# Reading nanobody mutations against a GreA/GreB C-terminal domain protein

The target is a transcription elongation factor GreA/GreB C-terminal domain-containing protein from Streptomycetaceae.

Target sequence: MTGDPEPIGAPARRGLEQELADLRDERRLVAGSLRDRTDVGDQADQAEQLQRANQLDSLDRRIENITERLRQADVAGPAPTDVVGVGSTVTVRFPDGSVETLQIGELAEALDQNLVTSDSPLGRALLGHRPGDSVHFDTPDGPSSVVVVSIGEESEQDER

Starting nanobody, numbered sequentially rather than by an antibody scheme: QLQLQESGPGLVKPSETLSLTCTVSGGSKSESDSPSGWIRQPPGKGLEWIGHINYNGPGEYEPSLENRVTISVDTSKNQFSLKLSSVTAADTAVYYCARDGHYGFFDHRGQGTLVTVSS

This is the structural model for those sequences.
């Protein structure tokens, strides 16, 4: 059912965990900056303090939402590798023979630049497909296709 | 090497227009002529596609934003822009500009810029 907690693939989970750590570090620095600045009477400093307080509030919201997302992923369990879904890592083959690993539509800041949002034409076309499927979709440059090679992170840790 | 960089105000008041510019540098001529687009990520939510524009054609936009959004291109400056009118707090997000590869996925995007809508 589409209302259930969504699984997260291992690369996306590592990305969320790294982002959470980075946000906590950034929050600590921003919070320290507010405590350490006691200058008064300078409007530029006052505007900077307001901007930093707003930044702190934004950081707190992001931290809370990522924490809740990770808790929901724990409830849902590992992402399945048999059907493409939101949060999937998908390896595809393009018509020219090139093979790319794509990240479907979530928090991808720490990951590969090969981003596909789930609400884009390619993302919507990939959802629900299985390894081996040939998927057709429209691009800004015209119609195209891919073959789904595999779903899930590239499994082996590089020994080299 | 193709690089994209967002610029624009980080704070916008409700009901006003959010305006961002993406500057494209590096890359080949064909990469510079590739379709351009915008995505955003509201705090704690997933990425949302805003729209894209072909070099010579009209833009395509997320239907729920279509009446508020314009993407435009200035090829002489290797820039493209986003304007989103009548913003509300729901439009607070990190905004990314992006270039579409020839396969219809964003293979190049900027670092993102946070735009906060607040009074």

Every structure here is a computed model, and every effect on binding is predicted from those models rather than measured.

## F106N

Replacing F106 in the binder's CDR3 loop with asparagine is predicted to diminish binding sharply. In the starting design, the backbone of F106 hydrogen-bonds to the backbone of target L115. The mutant cannot be placed reliably on the target, so it has no new contacts to interpret.

Asparagine has the same backbone groups, so that bond alone does not explain the result. The bulky, nonpolar ring may help hold the loop where the backbones can meet. F106 stays.

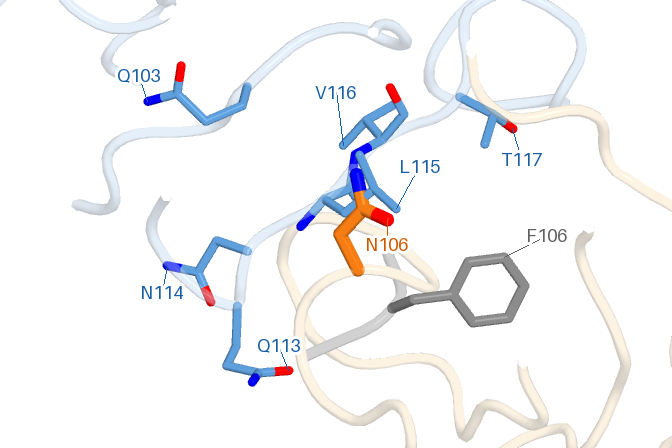
F106N laid onto the earlier pose, with the old side chain in gray, the new one in orange, and target residues including N114, L115 and V116 in blue. These views use one predicted model apiece and draw its polar contacts as dashes; a bond that most other predictions lack is treated as absent in the text.

## F106Y

With tyrosine at binder position 106, predicted affinity decreases steeply. The model no longer settles on a credible arrangement, leaving the backbone bond to target L115 in doubt. Tyrosine keeps the ring and adds only a hydroxyl, which suggests that this position tolerates little extra length or polarity. The starting design remains the best so far.

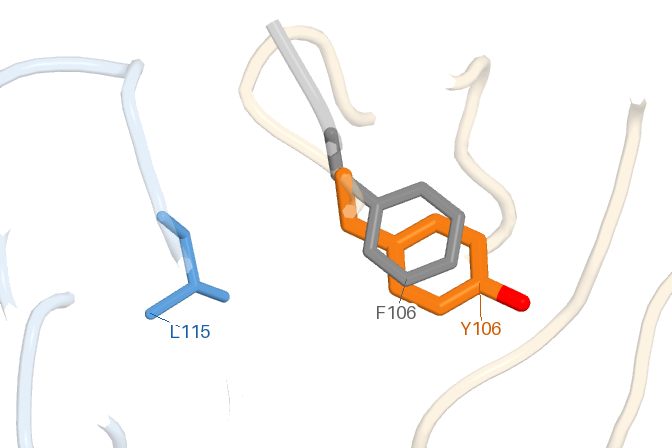
F106Y superimposed on the earlier pose, beside target L115.

## F105Y

The modelled interface improves when binder F105, also in CDR3, becomes tyrosine. The phenylalanine rests against a largely hydrophobic patch formed by target F94, L102, N114, V116 and L122. Tyrosine keeps these partners except V116, and elsewhere binder L114 gains contact with target R61.

An aromatic ring suits such a patch, and a hydroxyl could be comfortable at its polar edge. No new hydrogen bond appears, however, so the cause of the gain is uncertain. F105Y is carried forward.

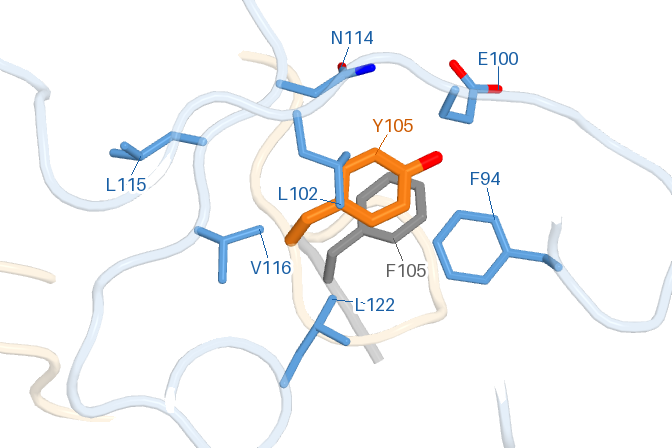
F105Y among target residues including F94, L102, N114 and L122.

## Y103M

Methionine in place of binder Y103 lowers predicted affinity relative to the best design so far. This CDR3 tyrosine lies against target F94, P95 and D96, whereas methionine contacts T139 and the nanobody shifts. Binder H102 now reaches target F94 and binder Y105 reaches V116, but binder L47 loses target L115 and binder L114 loses R61.

A flexible, nonpolar chain may be a poor anchor beside the acidic target D96. The mutation is dropped.

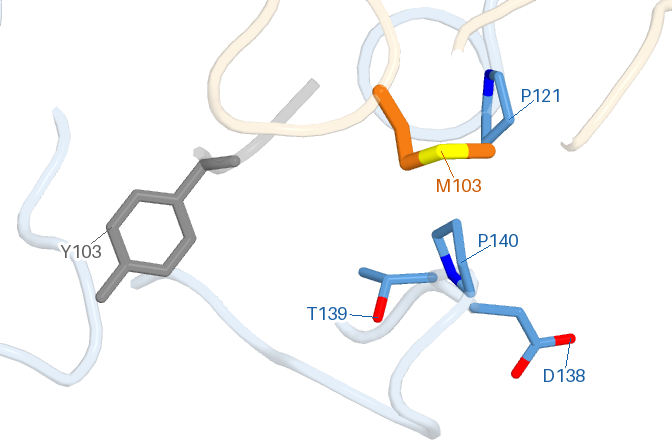
Y103M near target D138, T139 and P140, with the old binder laid onto the new pose.

## Y103K

Changing binder Y103 to lysine is predicted to boost binding. Lysine gives up the tyrosine's contact with target P95 but still lies against F94, and it forms a salt bridge with D96 and a hydrogen bond to S98. Elsewhere, binder W49 gains packing against target D119, while binder L114 leaves target R61.

Lysine is a hydrocarbon stalk with a positive tip. The gain plausibly comes from using both parts, the stalk against an aromatic ring and the tip against acidic and polar neighbours. The best design so far now carries Y103K+F105Y.

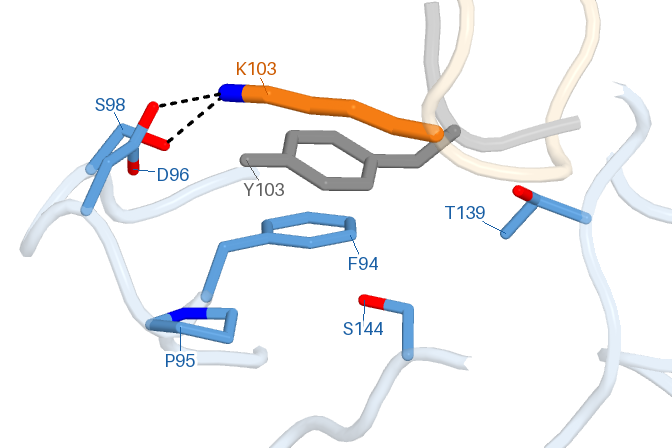
Y103K with target F94, P95, D96 and S98.

## Y105F

When binder Y105 returns to phenylalanine, the modelled interface deteriorates. Both rings touch target F94, E100, L102 and N114, so the contacts do not account for the difference. The reversal does show that the preference for tyrosine holds with either tyrosine or lysine at binder position 103. Y105 is retained.

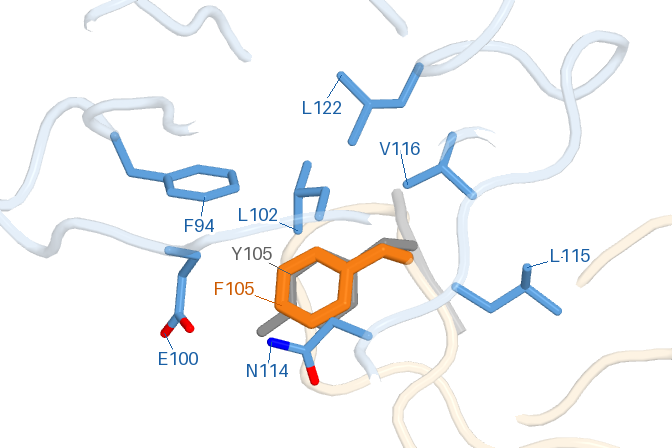
Y105F beside target F94, E100, L102 and N114.

## Y105D

Aspartate at binder position 105 brings a large decrease in predicted affinity. Where tyrosine covers target F94, E100, L102 and N114, the mutant has no dependable docked position. Aspartate is probably too short to replace the ring, and it would bring a negative charge next to hydrophobic residues and the acidic E100. The design keeps its tyrosine.

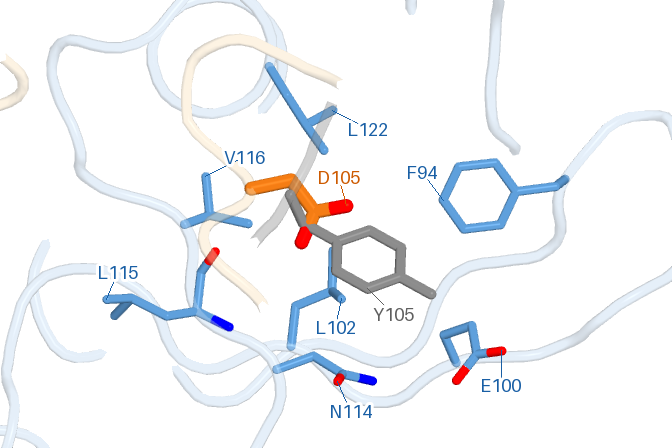
Y105D overlaid on the earlier pose, with target F94, E100, L102 and N114.

## G104D

Mutating binder G104 to aspartate makes the modelled interface deteriorate severely. This CDR3 glycine only grazes target L122, F137 and T139, and the mutant yields no trustworthy complex.

Light contact need not mean spare room. A side chain here may collide with the target, or the loop may need backbone angles that only glycine adopts easily. G104 is kept.

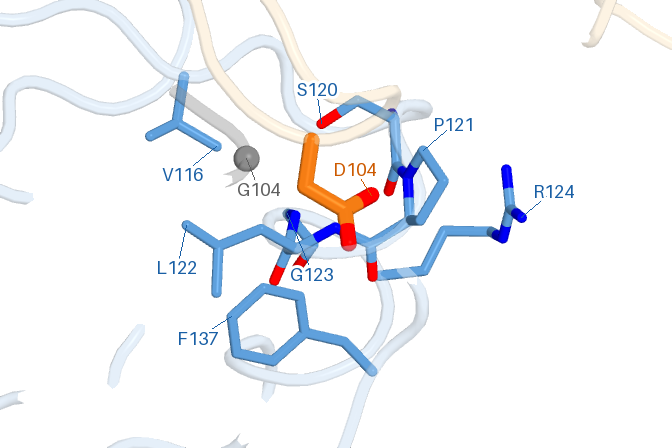
G104D placed on the earlier pose, near target P121, L122 and F137.

## G104A

Alanine at binder position 104 is predicted to diminish binding greatly. Glycine's glancing approach to target L122, F137 and T139 again gives way to a complex too uncertain to interpret. Because alanine adds just an uncharged methyl group, charge cannot be the common cause of this result and that of G104D. Crowding or backbone strain would fit both, and glycine stays.

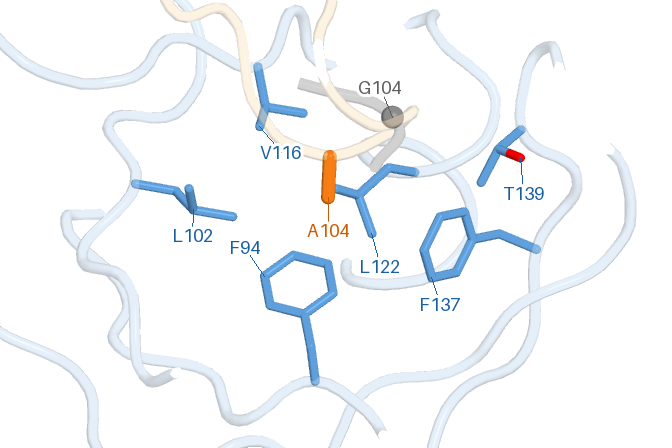
G104A laid onto the earlier pose, among target residues including L122, F137 and T139.

## K103H

Predicted affinity decreases when histidine replaces binder K103. Histidine still touches target F94, but the salt bridge with D96 and the hydrogen bond to S98 disappear. Binder Y105 also loses contact with target E100.

Histidine is shorter than lysine and mostly uncharged at neutral pH. The result suggests that touching target F94 is only part of what lysine contributes. K103 remains.

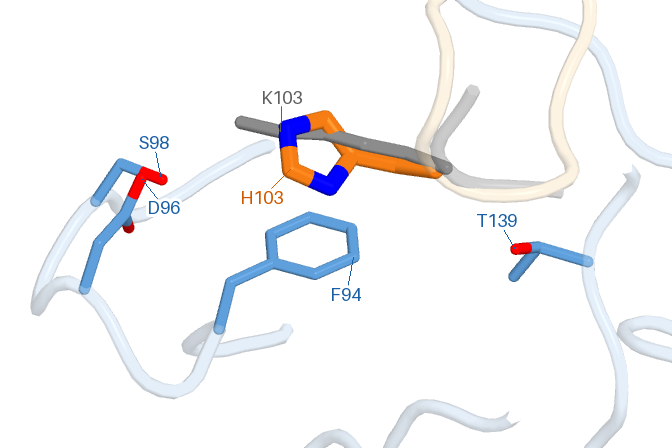
K103H with target F94, D96, S98 and T139.

## K103L

With leucine at binder position 103, the modelled interface deteriorates markedly. Lysine's links to target F94, D96 and S98 are lost, and leucine settles against F137, T139 and P140 instead. Binder H102 picks up target F94 but loses its hydrogen bond to D141. Binder P35 and L47 also part from target P140 and L115, respectively.

Leucine has nothing to offer an aspartate or a serine hydroxyl, and its move toward other neighbours appears to disturb the surrounding interface. It is not adopted.

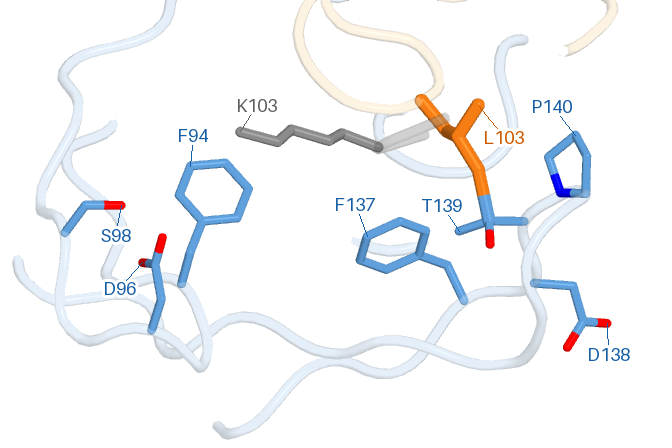
K103L with target F94, D96, F137, T139 and P140.

## K103F

Swapping binder K103 for phenylalanine is predicted to diminish binding. The ring lies against target T139 and D141 rather than F94, D96 and S98, and the nanobody changes position. Binder E60 gains target P140 and binder Y105 gains V116, while binder P35 loses P140 and binder H102 loses its hydrogen bond to D141.

Like methionine and leucine, this nonpolar residue ends up by target T139, where packing apparently cannot make up for lysine's polar interactions. The best design so far is unchanged.

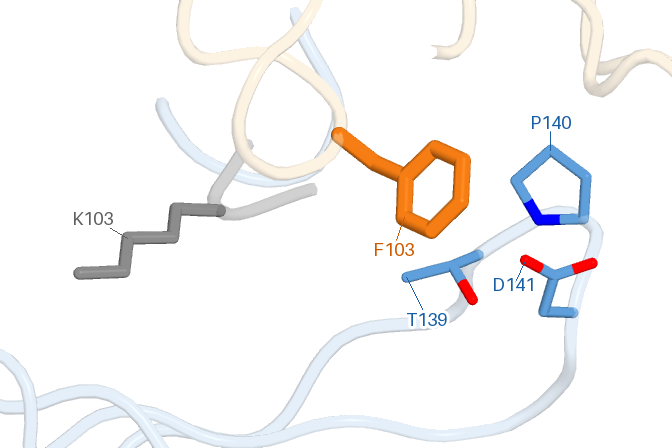
K103F near target T139, P140 and D141, with the old binder superimposed on the new pose.

## P35Y

Predicted affinity increases when P35, in the binder's CDR1, becomes tyrosine. Proline touches only target P140. Tyrosine lies along T139, P140 and D141 and hydrogen-bonds to T139 and D141. Binder E60, in CDR2, also gains packing against target D138, T139 and P140, although binder H102 gives up its hydrogen bond to D141.

Tyrosine seems well matched to this target loop, offering a flat ring for packing and a hydroxyl for polar partners. Removing proline may also free the binder's backbone, an effect this mutant cannot separate from the new contacts. P35Y is carried forward.

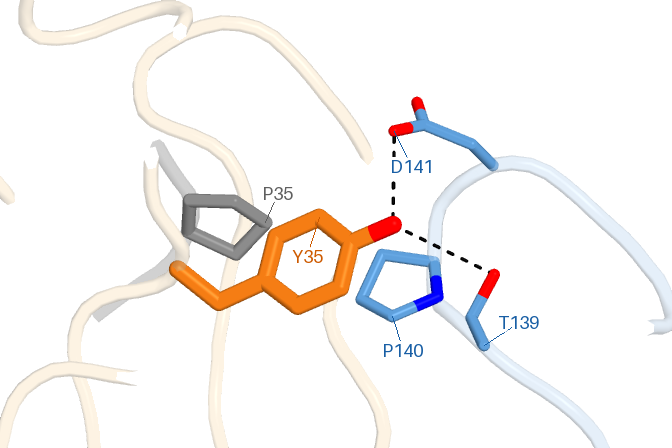
P35Y beside target T139, P140 and D141.

## F106H

Histidine in place of binder F106 causes a steep decrease in predicted affinity. Phenylalanine makes its backbone bond to target L115, whereas the mutant finds no convincing placement. Asparagine, tyrosine and histidine differ in size but all add polarity, so a need for a nonpolar side chain is a reasonable inference. F106 is retained.

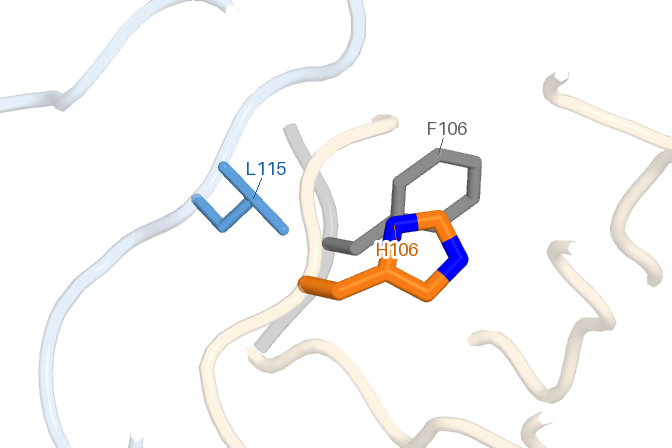
F106H next to target L115.

## G104E

The modelled interface deteriorates sharply with glutamate at binder position 104. Glycine brushes target L122 and F137, while glutamate, in a displaced nanobody, makes only faint contact with T139 and P140. Binder Y35 loses its packing and hydrogen bond with target T139, and binder Y96 in the framework loses target L107.

As with aspartate and alanine, the loop seems unable to accommodate a side chain while staying in place. The mutation is discarded.

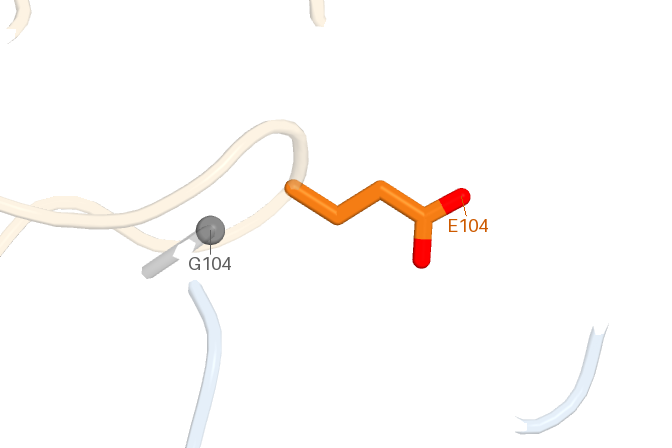
G104E with the old binder laid onto the new pose and no target residue close enough to be drawn.

## What this target wants from a binder

The best design overall carries P35Y+Y103K+F105Y. Its modelled interface is greatly improved over the start, and confidence in that interface is moderate.

Final sequence: QLQLQESGPGLVKPSETLSLTCTVSGGSKSESDSYSGWIRQPPGKGLEWIGHINYNGPGEYEPSLENRVTISVDTSKNQFSLKLSSVTAADTAVYYCARDGHKGYFDHRGQGTLVTVSS

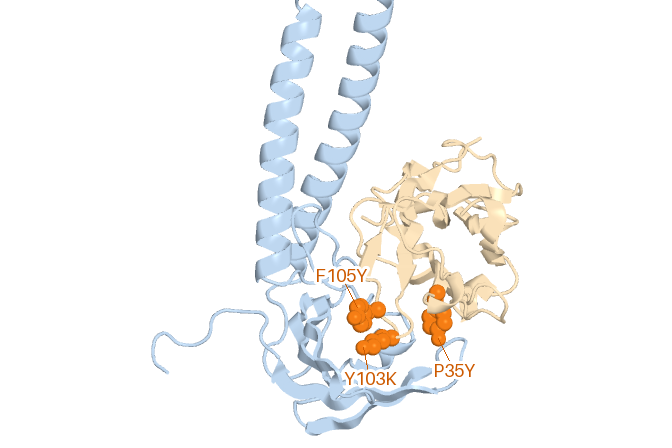
The whole final complex, with the target in pale blue, the binder in pale orange, and the side chains of P35Y, Y103K and F105Y as orange spheres.

The predictions favor a CDR3 in which neighbouring residues do distinct jobs. Binder position 103 does best with lysine, which lies against target F94 and reaches D96 and S98. Position 104 calls for glycine. Position 105 prefers an aromatic ring over target F94 and L102, with tyrosine ahead of phenylalanine. Position 106 prefers phenylalanine, its backbone paired with target L115. In CDR1, tyrosine at position 35 supplies packing and hydrogen bonds to the target loop from T139 to D141.

The binder's framework also contributes: L47, Y96 and R109 gather around target L107, and W49 meets target D119 to P121. In CDR2, binder H52, N54 and E60 engage the stretch around target P140. None of these positions is mutated here, so their preferences remain open.

The predictions argue against adding a side chain at binder position 104, introducing polarity at 106, placing aspartate at 105, or trading the lysine at 103 for histidine or a nonpolar residue.